# An antibody Fv against a Beggiatoa transcriptional regulator

The surface covered by the binder was a patch of short helices and connecting loops, mixing charged and polar side chains with phenylalanines. It belonged to a putative transcriptional regulator with C-terminal CBS domains from Beggiatoa, though the sequence may represent just one domain.

Target sequence: MHIYRLKLISMMSIQIDIGRRIRQIRKEKGLTQTDLANALGFDRSFLSKIEAGTSDVTSSTLYEIAKYLDISVASLYGEEPSPPLERETKRLSELLETLSPEEIAIIKKVMYAFADSNKFRHKTVS

Starting Fv: VH: QVQLQQSGPELVRPGVSVKISCKGSGYTFTSNSMHWVKQSHAESLEWIGVIFLDGSYTNYNQKFKDKATMTVDISSSTAYLELARLTSEDSAIYYCARQAKLVPGFLYWGQGTLVTVSS VL: DIVMTQTPKFLLVSAGDKVTITCKASQSISKYLTWYQQKPGQSPKLLIYYASTRLAGVPDRFTGSGYGTDFTFTISTVQAEDLAVYFCQQNYDSPLTFGGGTKVEIK

Predicted complex (target, then binder):
Amino acid sequence: MHIYRLKLISMMSIQIDIGRRIRQIRKEKGLTQTDLANALGFDRSFLSKIEAGTSDVTSSTLYEIAKYLDISVASLYGEEPSPPLERETKRLSELLETLSPEEIAIIKKVMYAFADSNKFRHKTVS
Amino acid sequence: QVQLQQSGPELVRPGVSVKISCKGSGYTFTSNSMHWVKQSHAESLEWIGVIFLDGSYTNYNQKFKDKATMTVDISSSTAYLELARLTSEDSAIYYCARQAKLVPGFLYWGQGTLVTVSS
Amino acid sequence: DIVMTQTPKFLLVSAGDKVTITCKASQSISKYLTWYQQKPGQSPKLLIYYASTRLAGVPDRFTGSGYGTDFTFTISTVQAEDLAVYFCQQNYDSPLTFGGGTKVEIK
């Protein structure tokens, strides 16, 4: 019972965050709701409900919106990683592309060891 | 080659319901919307509503909310308009129409379905 | 609801005449006005969108203009094949609404 309520509340929060993000990016690009709706073949009322978070949005619809706004679909999912983490993740990806299979295997073992230490961090005294 | 093919004319008695079909071809059906428009006579066009063809959204003109029900069958690329408890005021030509991406307004129209309610 | 007031309701003209049709919106609709032509026995056909943008393949004699509440549709030199009813439609907000139509007849 309570698990289903928490899941529903979490889904509603995601829809609200996606809607706010669409509105923010649309305004940054100087588009009205009517401009974006007409460009995508939507009526304005649908876009208004998406931006308000009162309508569930299919992945197909999110893709079309992101494509027109020239952004990634990930950008629409609300909170982004902090700029330092996002930048470091990109650097790591670029670095991994330059490594041999043997070197990658070593790095994976180190990363898995840090993931296991997650239990360790929860046990540490502040 | 976008085509919207509607079902044939209906002659019905008052109080009966009728269901009109609109089968689309020549485009990706699931990412598009379908609109319905009533033409009571040469000078009277009224928007009934819009339905997304993936089934995710509908919006009705409040005037028609108790009269009209829009549905879609994704597997057959067919949209439906059902009109309930018909009266002579419901006698009209009913069109399906498609709002296209990047070209606002109704670029594609079905041929129209004549509904005649005889007393 | 946004009321679209279209005038005139009827025009009887000669081939080569200029036709002017006006649509007035009850509130600003910015540029979001569409013009349709409906020939006898046919479905409406989109001619102009965003108030002034002609759809590809629409002859140059058809033009549209306006912004906000006042919109104009013009046929510069009307031809016999232009016999039709013309409608404006706002695509600014739901419910989408149409003008009352203008019947153009050629004598």

All structures and effects on binding came from computational prediction rather than experiment. Binder residues carry H: or L: for the heavy or light chain and are numbered sequentially along it; target residues have no prefix. Each candidate was compared with the parent, the best design up to that point.

## 1. H:p.Leu102Gly and L:p.Tyr92Thr

When it came to H:p.Leu102Gly in CDR-H3 and L:p.Tyr92Thr in CDR-L3, predicted binding got better. The starting Fv had no reliable placement on the target. Now H:Gly102 hydrogen-bonded backbone to backbone with Asn38 and Ala39, while the backbone of L:Thr92 bonded to Arg44. Smaller side chains may have let the loops approach, though neither mutation was isolated. This candidate became the parent.

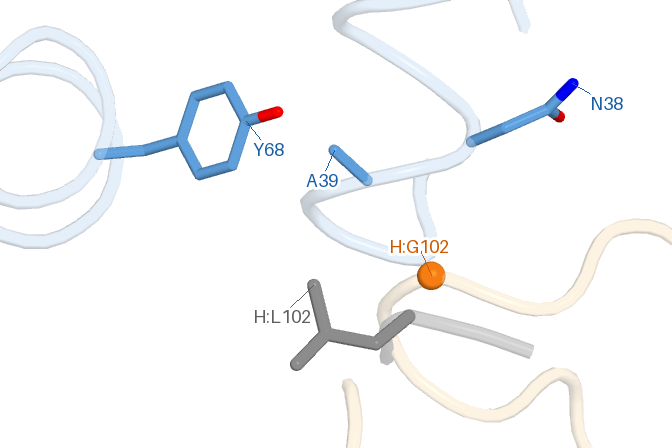
H:p.Leu102Gly near Asn38, Ala39 and Tyr68, with the old side chain gray, the new one orange and target residues blue. Each close-up shows one of several predicted models, with close polar atoms joined by dashes; the text counts only contacts that most of the models share.

## 2. H:p.Asp54His

On the matter of H:p.Asp54His in CDR-H2, predicted binding was essentially unaffected. The aspartate had only grazed Thr58 and Ser60, and histidine found no lasting partner, although H:Val50 came to rest against Asp43. The position seemed peripheral, and the parent stayed.

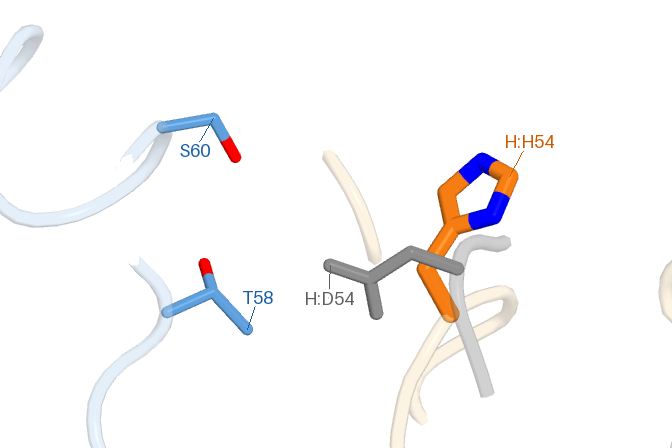
H:p.Asp54His beside Thr58 and Ser60.

## 3. H:p.Gly102Ile

H:p.Gly102Ile was likely a setback for predicted binding. Glycine had bonded to the main chain of Asn38 and Ala39, whereas with isoleucine the complex could not be placed with confidence. A side chain branching so near the backbone may have hindered that close approach. Glycine was kept.

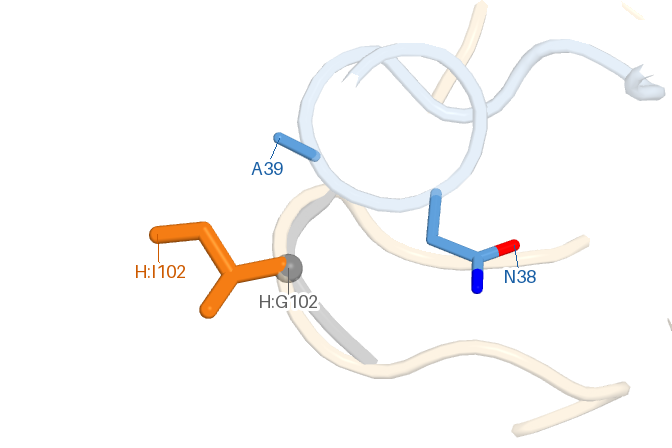
H:p.Gly102Ile overlaid on the parent's pose, with Asn38 and Ala39.

## 4. H:p.Lys101Ala and L:p.Tyr50Ser

Here was the takeaway for H:p.Lys101Ala in CDR-H3 and L:p.Tyr50Ser in CDR-L2: modelled binding deteriorated. The lysine had lain against Leu40 and formed a salt bridge with Glu64, while the tyrosine brushed Asp35 and Asn38. No convincing pose remained. Alanine has neither lysine's reach nor its charge, but either mutation could have been responsible, and both were dropped.

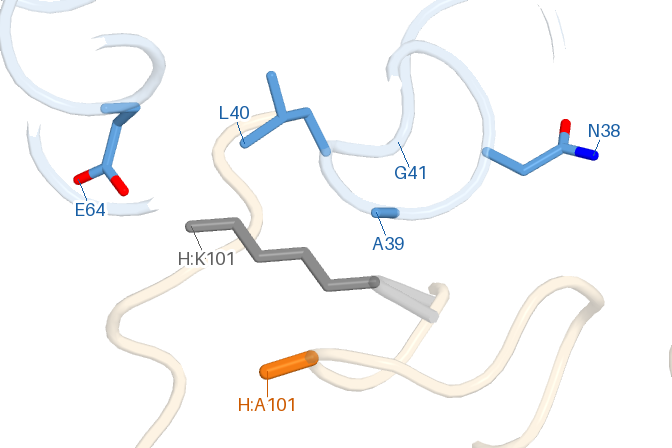
H:p.Lys101Ala with Asn38, Ala39, Leu40, Gly41 and Glu64.

## 5. H:p.Phe52Lys and L:p.Thr92Leu

Taken together, H:p.Phe52Lys in CDR-H2 and L:p.Thr92Leu appeared binding-neutral in the prediction. Lysine leaned on Phe42 and Phe46 as the phenylalanine had, presumably through its aliphatic stem. L:Leu92 kept the bond to Arg44, which came from its backbone. H:Val50 also met Asp43 and H:Asp54 hydrogen-bonded to Thr58, but the parent was retained.

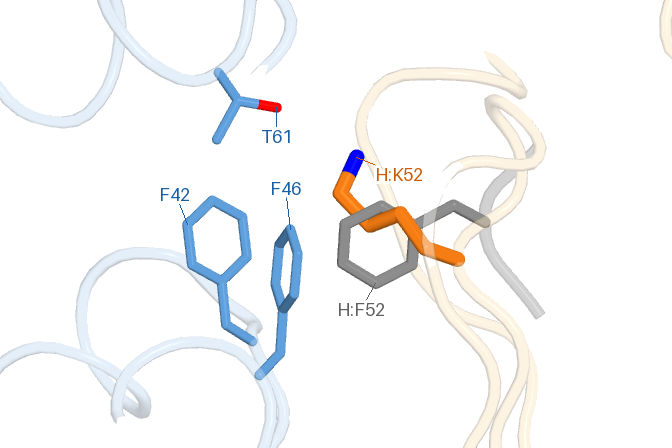
H:p.Phe52Lys beside Phe42, Phe46 and Thr61.

## 6. H:p.Ser31His and L:p.Tyr32Lys

With H:p.Ser31His in CDR-H1 and L:p.Tyr32Lys in CDR-L1, predicted binding got much worse. The serine had only skimmed Leu40 and Gly41, but the tyrosine had hydrogen-bonded to Thr32 and Asp35 and rested on Thr34. The candidate had no dependable pose and was discarded. The tyrosine seemed the greater loss, though this pair could not establish that.

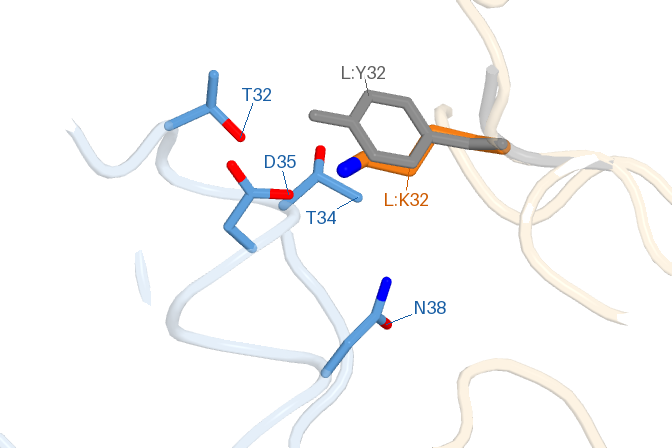
L:p.Tyr32Lys overlaid on the parent's pose, with Thr32, Thr34, Asp35 and Asn38.

## 7. L:p.Tyr32Lys

As for L:p.Tyr32Lys alone, computed binding suffered badly. The pose again became uncertain, so this mutation sufficed to explain the previous result. Lysine might have seemed a natural partner for Asp35, but a flexible amine apparently could not replace a ring that covered Thr34 and held a hydroxyl ready for hydrogen bonding. Tyrosine stayed.

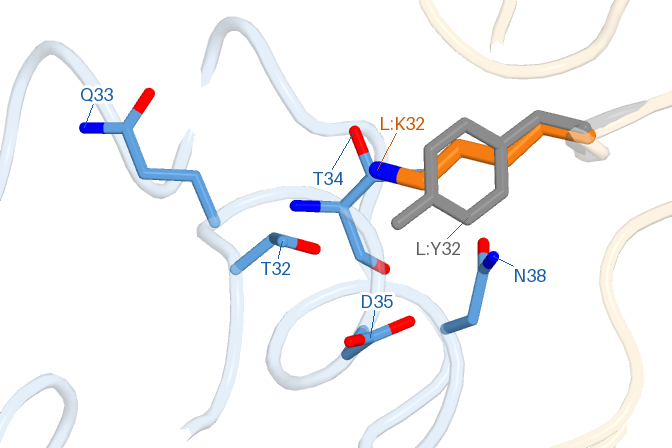
L:p.Tyr32Lys overlaid on the parent's pose, with Thr32, Gln33, Thr34, Asp35 and Asn38.

## 8. H:p.Asn59Phe and L:p.Tyr50Ser

Combining H:p.Asn59Phe in CDR-H2 with L:p.Tyr50Ser was likely a major setback for predicted binding. H:Asn59 had sat lightly against Asp43 and Ser45, and L:Tyr50 against Asp35 and Asn38. Such faint contacts did not explain why the pose was lost. Both candidates carrying L:Ser50 had now fared poorly, but it was never tried alone. The parent stood.

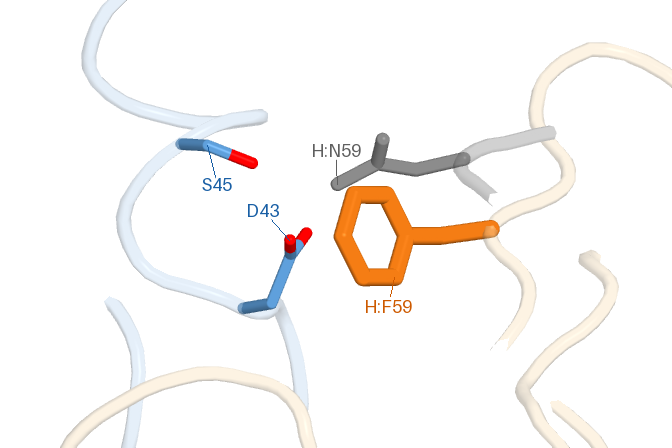
H:p.Asn59Phe beside Asp43 and Ser45.

## 9. H:p.Phe29Ser and H:p.Pro104Gly

The takeaway for H:p.Phe29Ser in CDR-H1 and H:p.Pro104Gly in CDR-H3 was that predicted binding improved. Neither residue at H:29 held a contact with the target, and H:Gly104 merely brushed Asn38, where proline had packed. The contacts did not account for the gain; altered loop shape or flexibility was one possibility. Both mutations passed into the new parent.

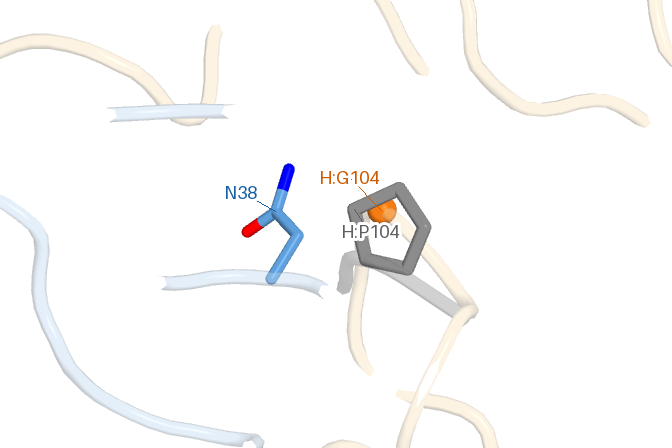
H:p.Pro104Gly beside Asn38.

## 10. H:p.Lys101Glu and L:p.Asp93Gly

As a pair, H:p.Lys101Glu and L:p.Asp93Gly in CDR-L3 appeared to strongly disfavor binding in the model. H:Lys101 had packed against Ala39 and Leu40 and paired with Glu64, while L:Asp93 had formed a salt bridge with Arg44. No trustworthy pose survived. Glutamate would be expected to repel Glu64, and glycine offered Arg44 no countercharge, so both may have contributed. Neither was kept.

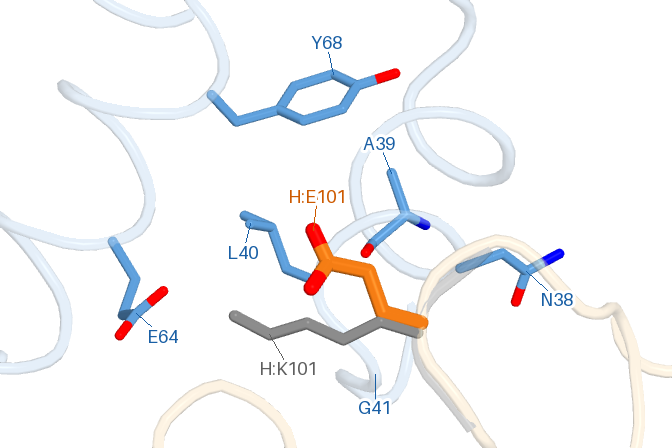
H:p.Lys101Glu overlaid on the parent's pose, with Asn38, Ala39, Leu40, Gly41, Glu64 and Tyr68.

## 11. H:p.Lys101Pro and H:p.Gly102Arg

When it came to H:p.Lys101Pro and H:p.Gly102Arg, predicted binding got worse. Proline gave up Leu40 and the Glu64 salt bridge, hardly reaching Ala39. Arginine kept the backbone bond to Ala39 and lay against Tyr68, so H:102 could accommodate a side chain, but the bond to Asn38 went.

L:Tyr32 and L:Asn91 picked up Asn38, while H:Gln99 lost it, L:Lys31 lost its salt bridge to Asp35, and L:Tyr32 released Thr32. The new contacts apparently did not compensate, and the parent remained.

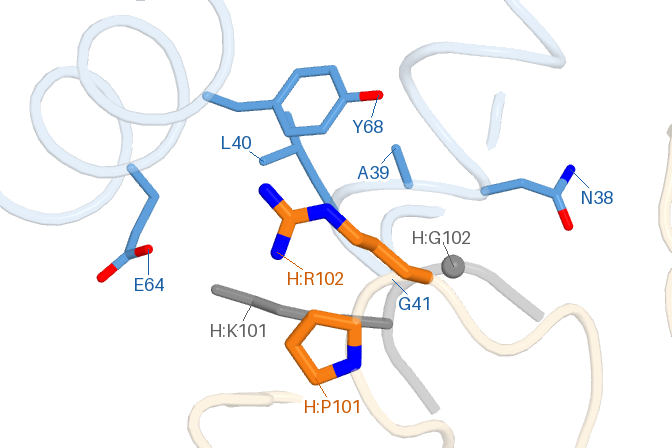
H:p.Lys101Pro and H:p.Gly102Arg with Asn38, Ala39, Leu40, Gly41, Glu64 and Tyr68.

## 12. H:p.Phe52Leu and L:p.Tyr32Lys

On the matter of H:p.Phe52Leu with L:p.Tyr32Lys, modelled binding suffered severely. H:Phe52 had packed against Phe42 and Phe46, and L:Tyr32 had engaged Thr32, Thr34 and Asp35; the candidate could not be docked reliably. Because L:Lys32 had done as much on its own, this said little about leucine. The pair was rejected.

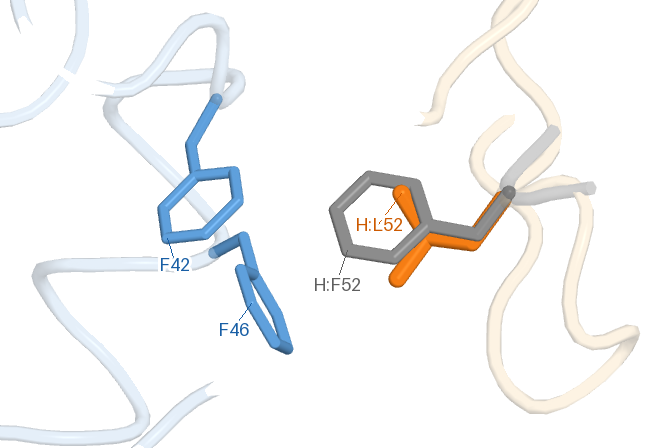
H:p.Phe52Leu overlaid on the parent's pose, with Phe42 and Phe46.

## 13. H:p.Ser33Phe

H:p.Ser33Phe in CDR-H1 was likely an improvement in predicted binding. Serine's hydrogen bond to the Gly41 backbone gave way to a ring packed against Phe42, Asp43 and Phe46, plausibly a better cover for this largely aromatic patch. H:Val50 gained packing on Asp43, H:Tyr57 on Lys49 and L:Tyr32 on Asn38. Meanwhile H:Phe52 left Phe42, H:Gln99 lost its bond to Asn38, and H:Lys101 left Leu40. This became the parent.

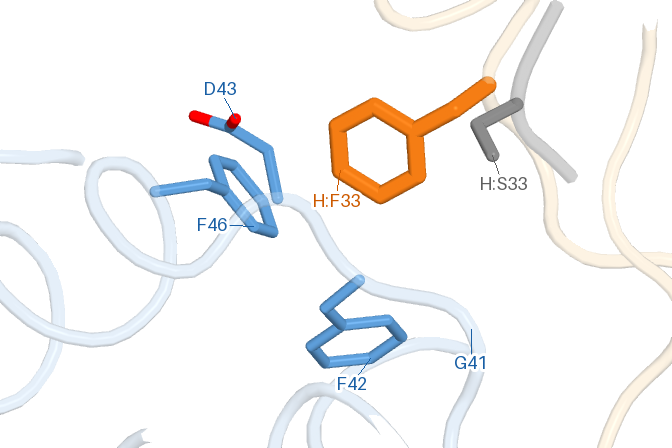
H:p.Ser33Phe with Gly41, Phe42, Asp43 and Phe46.

## 14. H:p.Phe33Leu

Here was the takeaway for H:p.Phe33Leu: predicted binding deteriorated sharply. Leucine retained Phe42 but not Asp43 or Phe46, and Asp43 also lost the packing of H:Val50 and a hydrogen bond from H:Asn59. New packing of H:Lys101 on Leu40 and L:Tyr50 on Asn38 did not make up for it. Hydrophobicity alone seemed insufficient without the ring's breadth, so phenylalanine stayed.

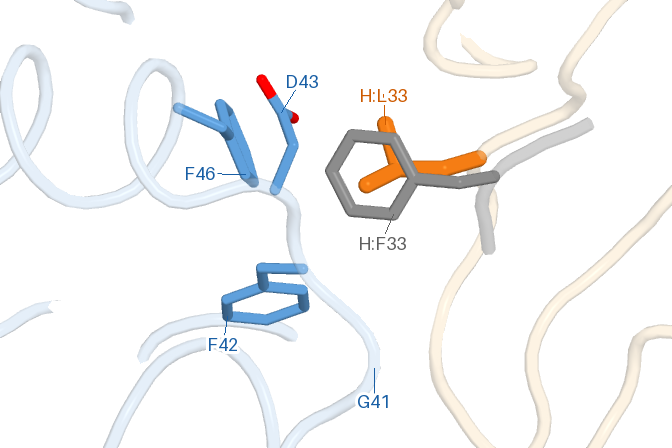
H:p.Phe33Leu with Gly41, Phe42, Asp43 and Phe46.

## 15. H:p.Ser31Val and H:p.Phe52Leu

Taken together, H:p.Ser31Val and H:p.Phe52Leu appeared to favor binding in the prediction. Serine had packed on Gly41 and bonded to its backbone; valine instead settled against Phe42 and Ser60. Leucine maintained the contact with Phe46. H:Thr30 gained a hydrogen bond to Glu64, H:Gln99 regained Asn38 and H:Lys101 returned to Leu40, while L:Tyr32 and L:Asn91 let go of Asn38.

Compact nonpolar residues may have fitted well around H:Phe33, though their separate contributions were unknown. Both were carried forward.

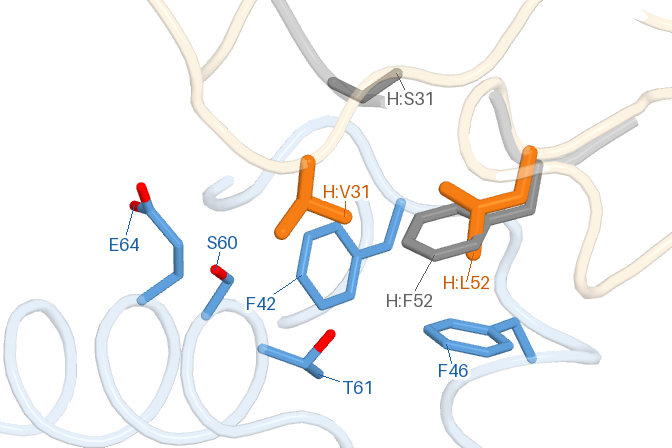
H:p.Ser31Val and H:p.Phe52Leu, with the old binder overlaid on the new pose, near Phe42, Phe46, Ser60, Thr61 and Glu64.

## 16. H:p.Ala100Leu and L:p.Ser94Gln

With H:p.Ala100Leu in CDR-H3 and L:p.Ser94Gln in CDR-L3, computed binding got worse. Leucine, like alanine, only skirted Asn38 and Gly41. Glutamine hydrogen-bonded to Asp43 and Ser45, where serine had just grazed Ser45. The contacts left the decline unexplained, and the parent was kept.

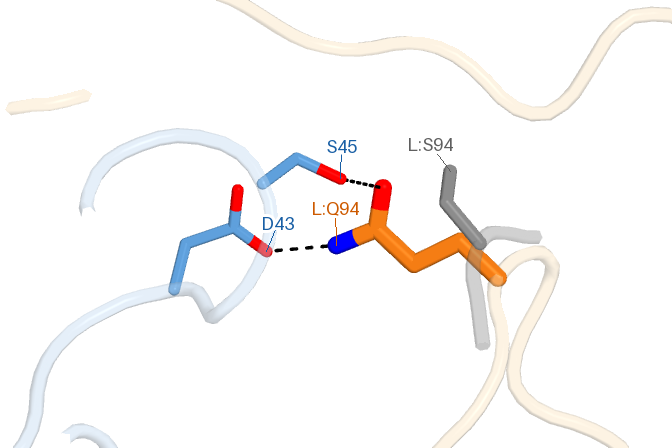
L:p.Ser94Gln beside Asp43 and Ser45.

## The resulting design

Candidate 15 was the best overall, with a confidently modelled interface and far better predicted binding than the start. It carried H:p.Phe29Ser, H:p.Ser31Val, H:p.Ser33Phe, H:p.Phe52Leu, H:p.Leu102Gly, H:p.Pro104Gly and L:p.Tyr92Thr.

Final Fv: VH: QVQLQQSGPELVRPGVSVKISCKGSGYTSTVNFMHWVKQSHAESLEWIGVILLDGSYTNYNQKFKDKATMTVDISSSTAYLELARLTSEDSAIYYCARQAKGVGGFLYWGQGTLVTVSS VL: DIVMTQTPKFLLVSAGDKVTITCKASQSISKYLTWYQQKPGQSPKLLIYYASTRLAGVPDRFTGSGYGTDFTFTISTVQAEDLAVYFCQQNTDSPLTFGGGTKVEIK

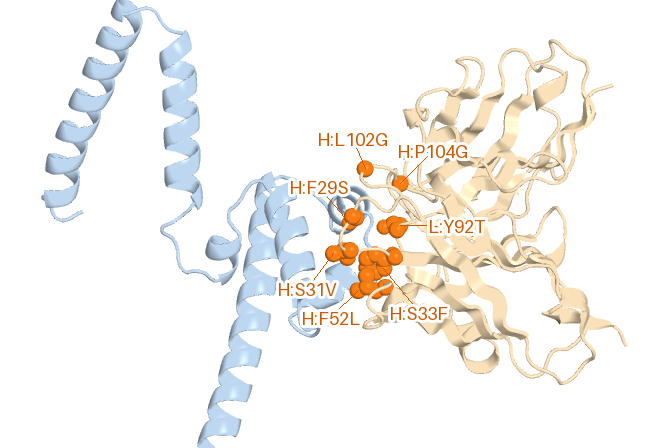
The final complex, with the target pale blue, the binder pale orange and side chains that differ from the start as orange spheres.

## What the target wanted

The predictions favored nonpolar cover over Phe42 and Phe46: an aromatic ring at H:33, flanked by H:Val31 and H:Leu52. Neighboring Asp43 took hydrogen bonds from H:Tyr57 and H:Asn59. At Asn38 and Ala39, they favored the close backbone approach of H:Gly102, with H:Lys101 reaching over Leu40 to the negative Glu64. On the light chain, they favored tyrosine at L:32 against Thr32, Thr34 and Asp35, supported by L:Lys31 at Asp35, L:Tyr50 at Asn38 and the L:Thr92 backbone at Arg44.

The clearest things to avoid were lysine at L:32, leucine at H:33 and isoleucine at H:102. Replacing H:Lys101 or L:Tyr50 also looked unwise, though those mutations were only seen alongside others.